The target was an opine dehydrogenase domain-containing protein from Ochrophyta.

Target sequence: MRLSTLAQLLLLTSSTTVAWTTVPNNANTCRSLSQTTSLNASRGAKKWSRKKAWLEKRGFTEESEPLSATTSTNSSSETSSSSSSGLCTVVGGGRIGSLLSSKGETILLKRGDTIDPDGSGPILLATRNDALDSIVDNCPPNRRKDLVFLQNGYLDTFLESKGLLDNTQALLYLSVPALGVEAVDGITSVNPEGLTASTGEWAQALSDRLGSLDLKCNVVGMEEYRPAMFEKLIWISTYMLVGTAKSCTSVGQAGSDYTALVESVVTELVTAVSKKEGISFPEGTMARLAAYTDVVSDFPCGVKEFEWRNQYFYNLGDEECPIHNGLLRECAEGGKLGFELP

Starting binder: GEEEFSEEYQERIFELTEEALDELQELIEDFEEFLEETEDEEDREDIEELIEELQHAREVLQYYKDNENAKGIVKYVRRYGPYFESLKEGIE

In silico complex, binder last:
């Protein structure tokens, strides 16, 4: 059977040895190691099996796979967990939720499922930001303290309105390229300790779960967490916006082709946050953001979840954020936003 | 990573990348056909997301190829290649 071109390219580019990493004096062309594409695709399947296999791997809501097996295994089954990670409830079966449920004792819930009022342990919210209101409102009052917020963006207004500002939060720099694909940690040349951080009562439990997956997580106090959270908000609000406004293929192109503009926006937003929030950023912001951009250089650009991200700066006004807001209007005039600017 | 890719290795990467762009286009077209046959709103949204991911993959690989950036291709294929191969095998 002839391998597809994608499979041939994958084999050629796979390198865990030096067999083809140097000048080819060994003449052993391109077969360094067999790295089996281990995804359990349904072979011999027809079109309907392809859709089903894809849905299963993407974690889509049509009974594709993870919830039926996980629920039975995690609750009262005889599955013994000797993992160092304690019980977690995970809400959301997408990329992050599936990752967090892949090891360790887990109760996996869809966003509409009921949180057990008699349960214990952290409740990891691996959903989009727009699901948070419903999840919090439907959470049993005695379990609200156990909610762990993993979302990108500025959450303080929402959390304050729910009385949950003291809840555990995490700033996830890891990425899951697709459902079922191995996660890439947010380790950079500038931050070899990793950029993922968590604060709050359940931060250590989250760190333990991520550690069981070989992913770093720094447990920190709120004083250290807040500048880090705003720094990521600035990264999102800058690189995704510049890349969209300039029609870049990826955030890496935004960083390389529009460096001066990126630096101007970052400087503007750092100044605005420092003034508004009364915080100080550790020196070296641009170096940290550039190093992270190198790690995720192929991420597509897009202004998403505006109400939770760029809106923070948009609402500061044009006197504070003239470059940022000008770029948003440029995107809007160019038809590059999926929403109307307020 | 490696300081120097041989010229032969780079040329092989570019050749396979050109053919892989065609294969990704075939995947896009196949899922566009399934999108037309799909009525469920949630399924349509998920299929549209996959199509966008495939389109972006083509744009990135084309960009790296046009700039003769073999290292960019290698990094990208190592990260996403297993996923795209699984999709190709599922379709046949």
């Amino acid at each position: 059977m002839r391998l597809s071109t994608l499979a041939q390219l994958l084999l050629l580019t796979s390198s865990t040895t030096v067999a083809w990493t140097t000048v080819p004096n060994n003449a052993n062309t391109c077969r360094s190691l067999s790295q089996t594409t281990s995804l359990n695709a349904s072979r011999g399947a027809k079109k309907w099996s392809r859709k089903k296999a894809w849905l299963e791997k993407r974690g889509f809501t049509e009974e594709s796979e993870p919830l039926s097996a996980t629920t039975s295994t995690n609750s009262s089954s005889e599955t013994s967990s000797s993992s160092s990670s304690g019980l977690c409830t995970v809400v959301g079966g997408g990329r992050i939720g599936s990752l967090l449920s892949s090891k360790g004792e887990t109760i996996l819930l869809k966003r509409g499922d009921t949180i057990d009022p008699d349960g214990s342990g952290p409740i990891l919210l691996a959903t989009r930001n727009d699901a948070l209101d419903s999840i919090v409102d439907n959470c049993p009052p005695n379990r609200r303290k156990d909610l762990v917020f993993l979302q990108n963006g500025y959450l303080d207004t929402f959390l304050e309105s729910k009385g949950l500002l003291d809840n555990t939060q995490a700033l996830l720099y890891l990425s899951v390229p697709a459902l079922g694909v191995e996660a890439v940690d947010g380790i950079t040349s500038v931050n070899p300790e990793g950029l993922t951080a968590s604060t709050g009562e359940w931060a250590q439990a989250l760190s333990d779960r991520l550690g069981s997956l070989d992913l770093k997580c720094n447990v920190v106090g709120m004083e250290e967490y807040r500048p880090a959270m705003f720094e990521k908000l600035i990264w999102i609000s800058t690189y995704m916006l510049v890349g969209t406004a300039k029609s870049c293929t990826s955030v890496g192109q935004a960083g390389s082709d529009y460096t001066a503009l990126v630096e101007s926006v970052v400087t503007e937003l750092v100044t605005a946050v420092s003034k508004k929030e009364g915080i100080s950023f550790p020196e070296g912001t641009m170096a940290r953001l550039a190093a992270y951009t190198d790690v995720v250089s192929d991420f597509p650009c897009g202004v998403k979840e505006f109400e939770w991200r760029n809106q923070y700066f948009y609402n500061l006004g044009d006197e504070e954020c003239p470059i940022h807001n000008g770029l948003l209007r440029e995107c809007a005039e160019g038809g590059k936003l999926g929403f109307e600017l307020p | 990573g490696e300081e120097e890719f041989s010229e032969e290795y780079q040329e092989r990467i570019f050749e396979l990348t050109e053919e892989a762009l065609d294969e990704l286009q075939e995947l896009i077209e196949d899922f566009e056909e399934f999108l037309e046959e799909t009525e469920d709103e949630e399924d349509r949204e998920d299929i549209e997301e996959l199509i966008e991911e495939l389109q972006h993959a083509r744009e990135v690989l084309q960009y790296y190829k046009d700039n003769e950036n073999a290292k960019g291709i290698v990094k990208y294929v190592r990260r996403y290649g297993p996923y795209f191969e699984s999709l190709k095998e599922g379709i046949e």

Every structure and binding effect described here was calculated, and none was measured.

The first mutant, E19D, shortened a glutamate on the binder's first helix that rested against target T5. Predicted binding was essentially unchanged, and the starting design remained the running best. The mutant could not be placed reliably on the target, so the aspartate's contacts were unknown.

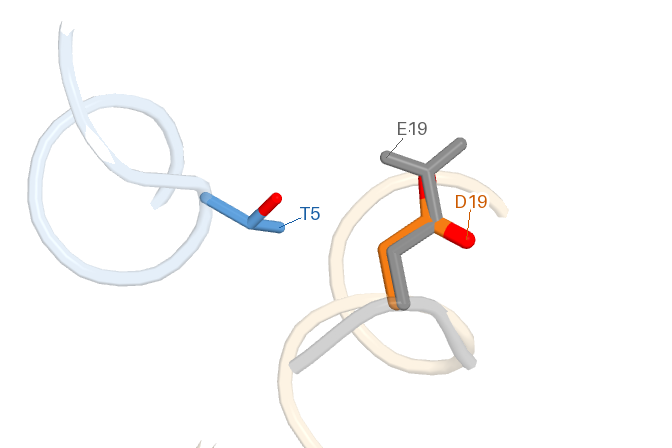
E19D beside target T5, with the old side chain in gray, the new one in orange and the target in blue. In every panel, a dashed line is a polar contact in that particular model; only those that persist from model to model count as bonds in the text.

L50T replaced a helix 2 leucine that only grazed target W54. The calculation favored it, and it became the running best. The threonine formed a hydrogen bond with target R58, suggesting that a small polar group was more useful here than a loosely packed hydrophobic one.

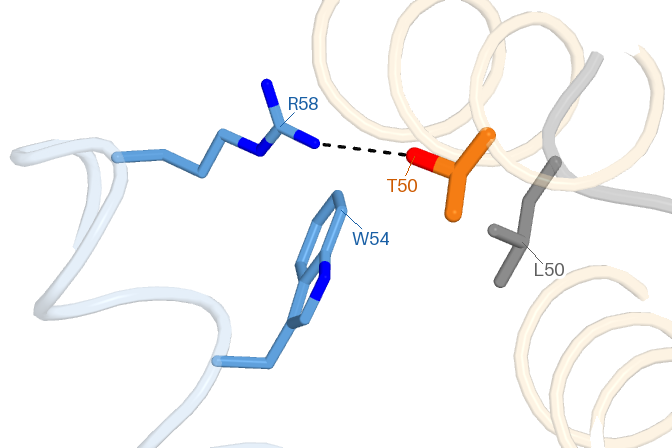
L50T with target W54 and R58.

F34D+L87E made two hydrophobic residues acidic. On helix 1, F34 lay against target K51, W54 and L55, while L87 on helix 3 brushed the same tryptophan. The pair was predicted to be severely damaging. No dependable pose emerged, but charges would plausibly make poor cover for a tryptophan and a leucine. Either mutation could have been responsible.

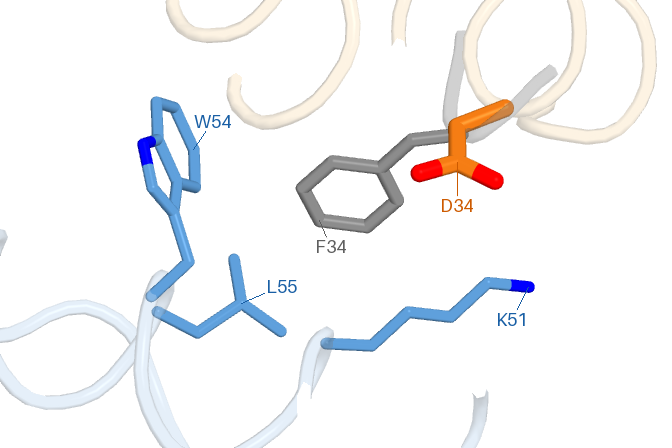
F34D, overlaid on the earlier design's pose, with target K51, W54 and L55.

Y76I removed a helix 3 ring that leaned on target D298. It was predicted to be tolerated, without enough benefit to be kept. The isoleucine hardly reached the aspartate, so the tyrosine's contact probably mattered little.

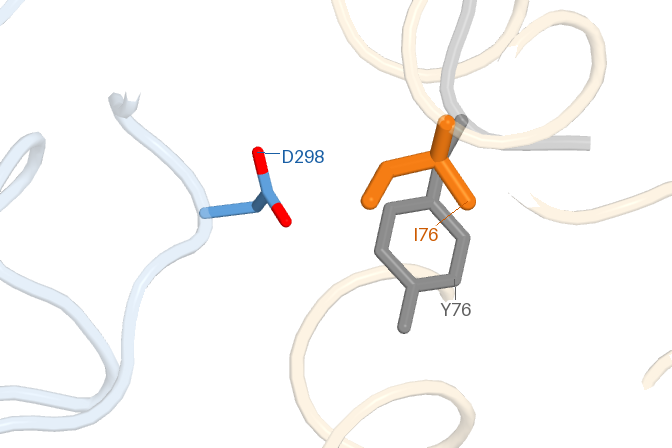
Y76I next to target D298.

E85V changed a helix 3 glutamate that touched target L6 and A7 and hydrogen-bonded to target S4 and the A7 backbone. Predicted binding was stronger, making this the running best. Valine gave up the hydrogen bonds but nestled among target L6, A7 and L10. That greasy patch likely suited a nonpolar side chain better than a carboxylate, which is costly to pull out of water.

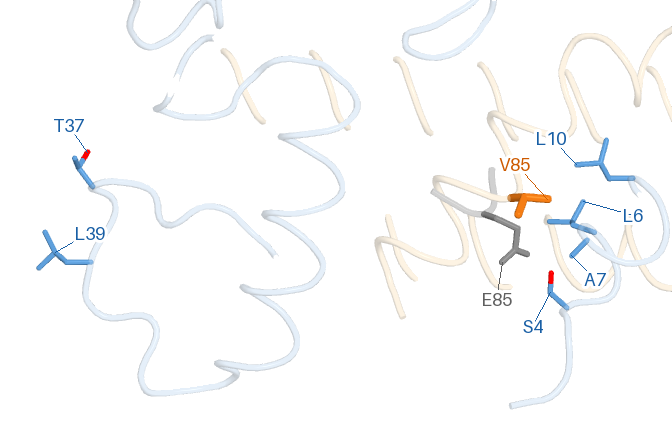
E85V with target residues including S4, L6, A7 and L10.

T50I+R78F altered two hydrogen-bonding residues: T50, the partner of target R58, and R78 on helix 3, which reached the backbone of target T13. The calculation strongly disfavored the combination. The isoleucine found no lasting contact, the phenylalanine met target T17, and the binder shifted, losing hydrogen bonds to target S250, D294 and V295. Removing polar anchors may have unsettled the pose, though the two effects could not be separated.

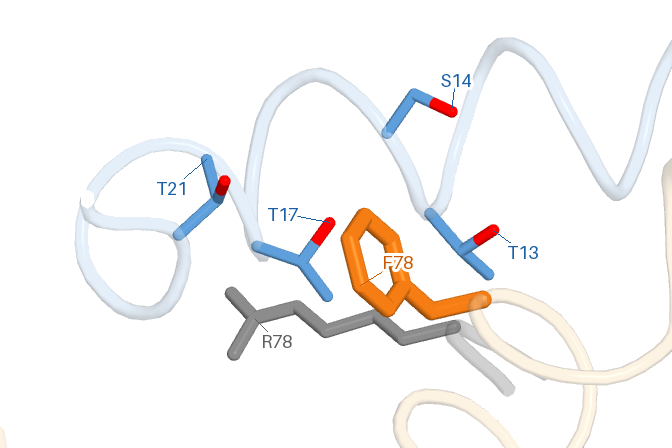
R78F with target T13, S14, T17 and T21.

V85Q put a neutral polar side chain in place of the valine lying against target L6, A7 and L10. Predicted binding weakened, so valine stayed. Glutamine recovered the glutamate's hydrogen bonds to target S4 and A7 but lost contact with both leucines. Since valine beat both polar residues, hydrophobic packing seemed to matter more than simply removing the charge.

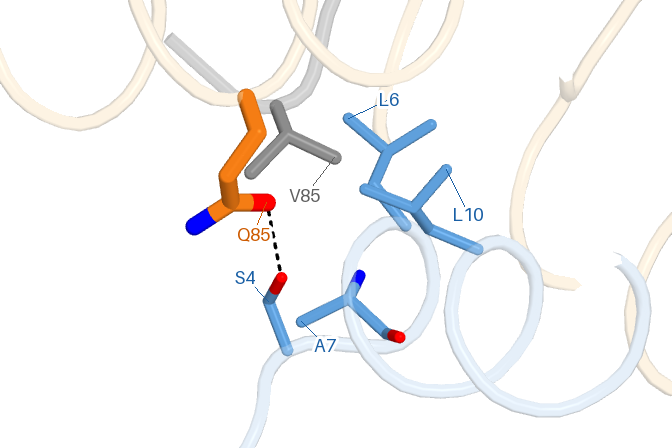
V85Q with target S4, L6, A7 and L10.

Y9M exchanged a helix 1 tyrosine that both lay against target L12 and hydrogen-bonded to its backbone. This mutation was predicted to be damaging. Methionine still touched the leucine, but it had no hydroxyl to offer the backbone, which probably explained the cost.

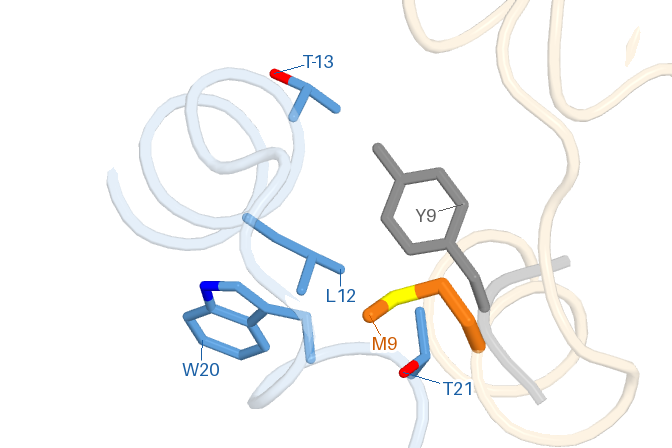
Y9M with target L12, T13, W20 and T21.

E53R+F84Y reversed the charge of a helix 2 glutamate salt-bridged to target R58 and R95, and added a hydroxyl to a helix 3 ring touching target L6. Predicted binding was far weaker. The new arginine sat close to both target arginines, and the tyrosine only skimmed the leucine. Charge repulsion was a likely cause, although poorer packing could have contributed.

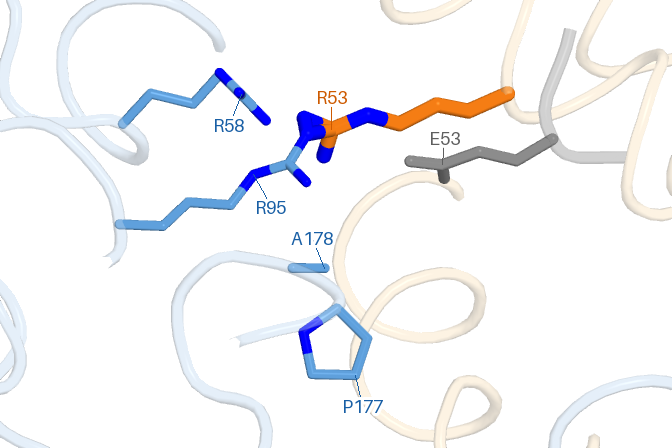
E53R with target R58, R95, P177 and A178.

V60L enlarged a helix 2 valine in contact with target T249. The change was predicted to be advantageous and joined the running best. Leucine reached target D298, so its extra length may have filled space that valine left open.

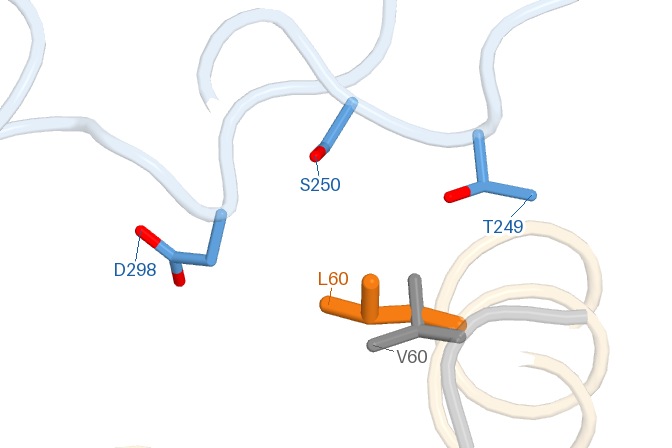
V60L with target T249, S250 and D298.

D43E+E53F changed two acids on helix 2. In the running best, D43 touched target F60, and E53 made a salt bridge with target R95. The calculation favored the pair, and both were carried forward. The longer acid lay against target L55, while the phenylalanine settled onto target P177, A178 and V181. Covering that nonpolar loop plausibly repaid the lost salt bridge, but neither mutation was tried alone.

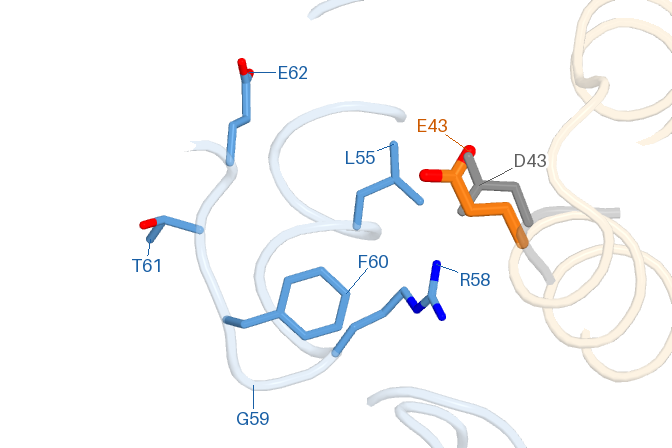
D43E with target residues including L55, R58 and F60.

F84K swapped the helix 3 ring beside target L6 for a lysine. It was disfavored by the calculation. The lysine held no consistent contact and the binder moved, as might be expected when a flexible, charged side chain replaces a leucine's hydrophobic partner.

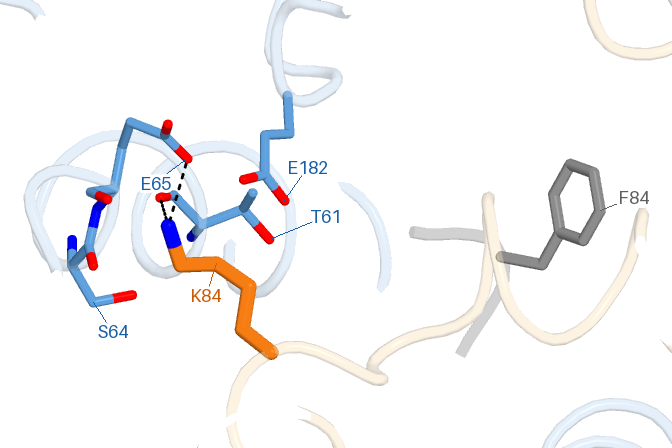
F84K, with the old binder overlaid on the new pose, and target T61, S64, E65 and E182.

Y63F took the hydroxyl off a helix 2 tyrosine resting on target T249 and Q253. The predicted effect was neutral, and the running best stood. Phenylalanine kept both contacts, suggesting that the hydroxyl was dispensable.

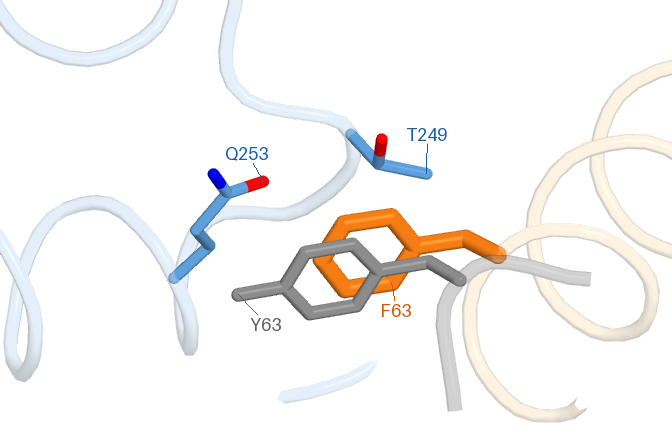
Y63F with target T249 and Q253.

G90A added a methyl group in the binder's terminal loop, where glycine had no regular partner on the target. Predicted binding stayed about level, and the mutation was not adopted. Alanine reached target W54, but a salt bridge between binder D30 and target R50 disappeared, perhaps offsetting the gain.

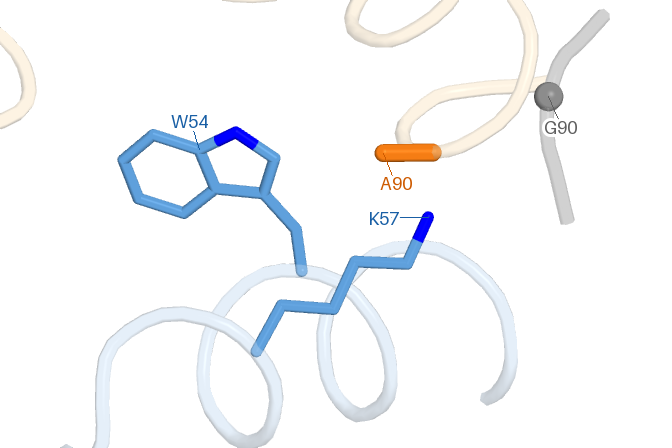
G90A, with the old binder overlaid on the new pose, and target W54 and K57.

E45D+G81L shortened a helix 2 glutamate salt-bridged to target R111 and enlarged a helix 3 glycine that just reached target L10. Together they were predicted to be damaging. The aspartate lost the bridge, while the leucine contacted target L6, L9 and L10 as binder I13 and A20 lost their own packing on that helix. The missing charge pair, crowding, or both could have been to blame.

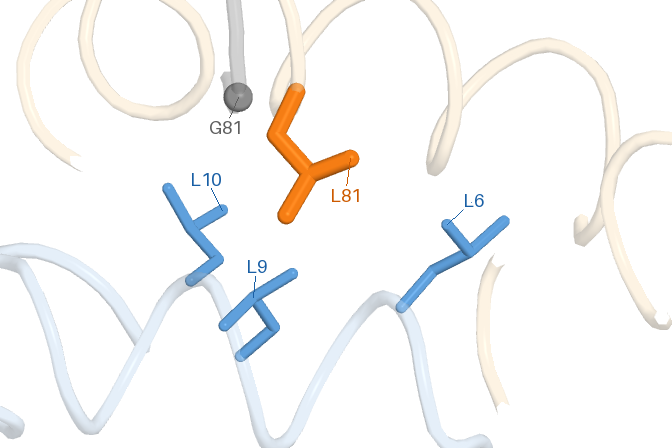
G81L with target L6, L9 and L10.

I13N+Y63D placed small polar residues where I13 on helix 1 met target L12 and Y63 on helix 2 met target T249 and Q253. The double mutant was predicted to be tolerated but did not replace the running best. The asparagine made only glancing contact with target L9, L12 and T13, as did the aspartate with target T249. Neither original contact appeared essential.

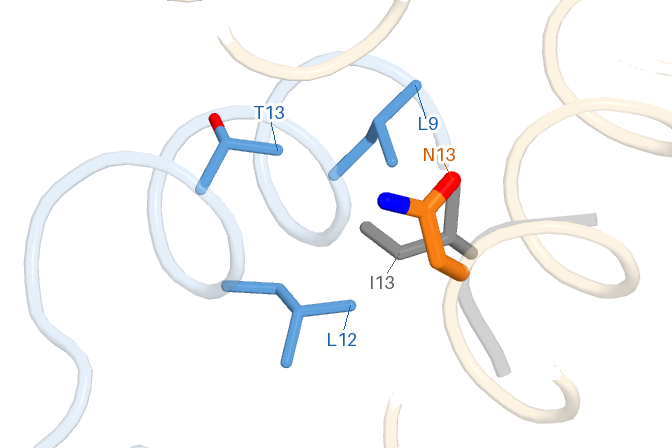
I13N with target L9, L12 and T13.

The best design overall carried D43E+L50T+E53F+V60L+E85V. Its predicted binding was far stronger than that of the starting design, and its interface was modelled with confidence.

Final binder: GEEEFSEEYQERIFELTEEALDELQELIEDFEEFLEETEDEEEREDIEETIEFLQHARELLQYYKDNENAKGIVKYVRRYGPYFVSLKEGIE

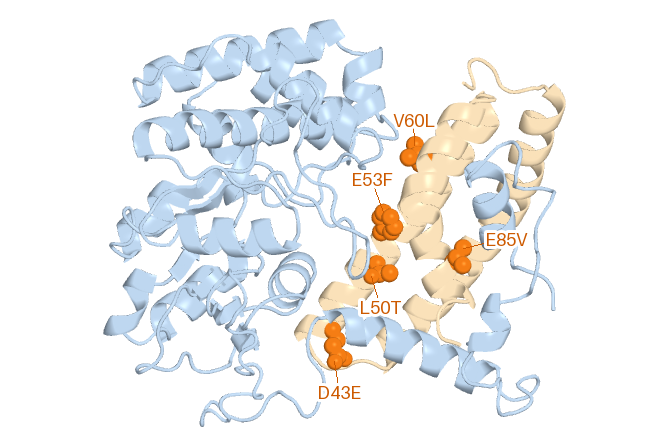
The final complex, with the target in pale blue, the binder in pale orange and the side chains that differ from the start as orange spheres.

The predictions favored a binder that covered the target's leucine-rich helix, from T5 to T13, with nonpolar side chains. Binder L16, L24, V77, F84 and V85 supplied much of this surface, supported by hydrogen bonds from Y9, E23 and R78 to the target backbone. On helix 2, the calculation preferred leucine at 60 and threonine at 50, although that threonine ended up against target W54 without its earlier hydrogen bond. It also favored phenylalanine at 53, on the target's P177 loop, together with glutamate at 43. Binder acids at 42, 45 and 49 complemented the target's nearby arginines, while positions 13, 19, 63, 76 and 90 accepted the substitutions tried.

The changes to avoid, by these predictions, were a polar residue at binder position 85, lysine at 84 and methionine at 9. Evidence from double mutants also argued against acids at 34 and 87, arginine at 53 with tyrosine at 84, hydrophobic replacements at 50 and 78, and a shorter acid at 45 with added bulk at 81.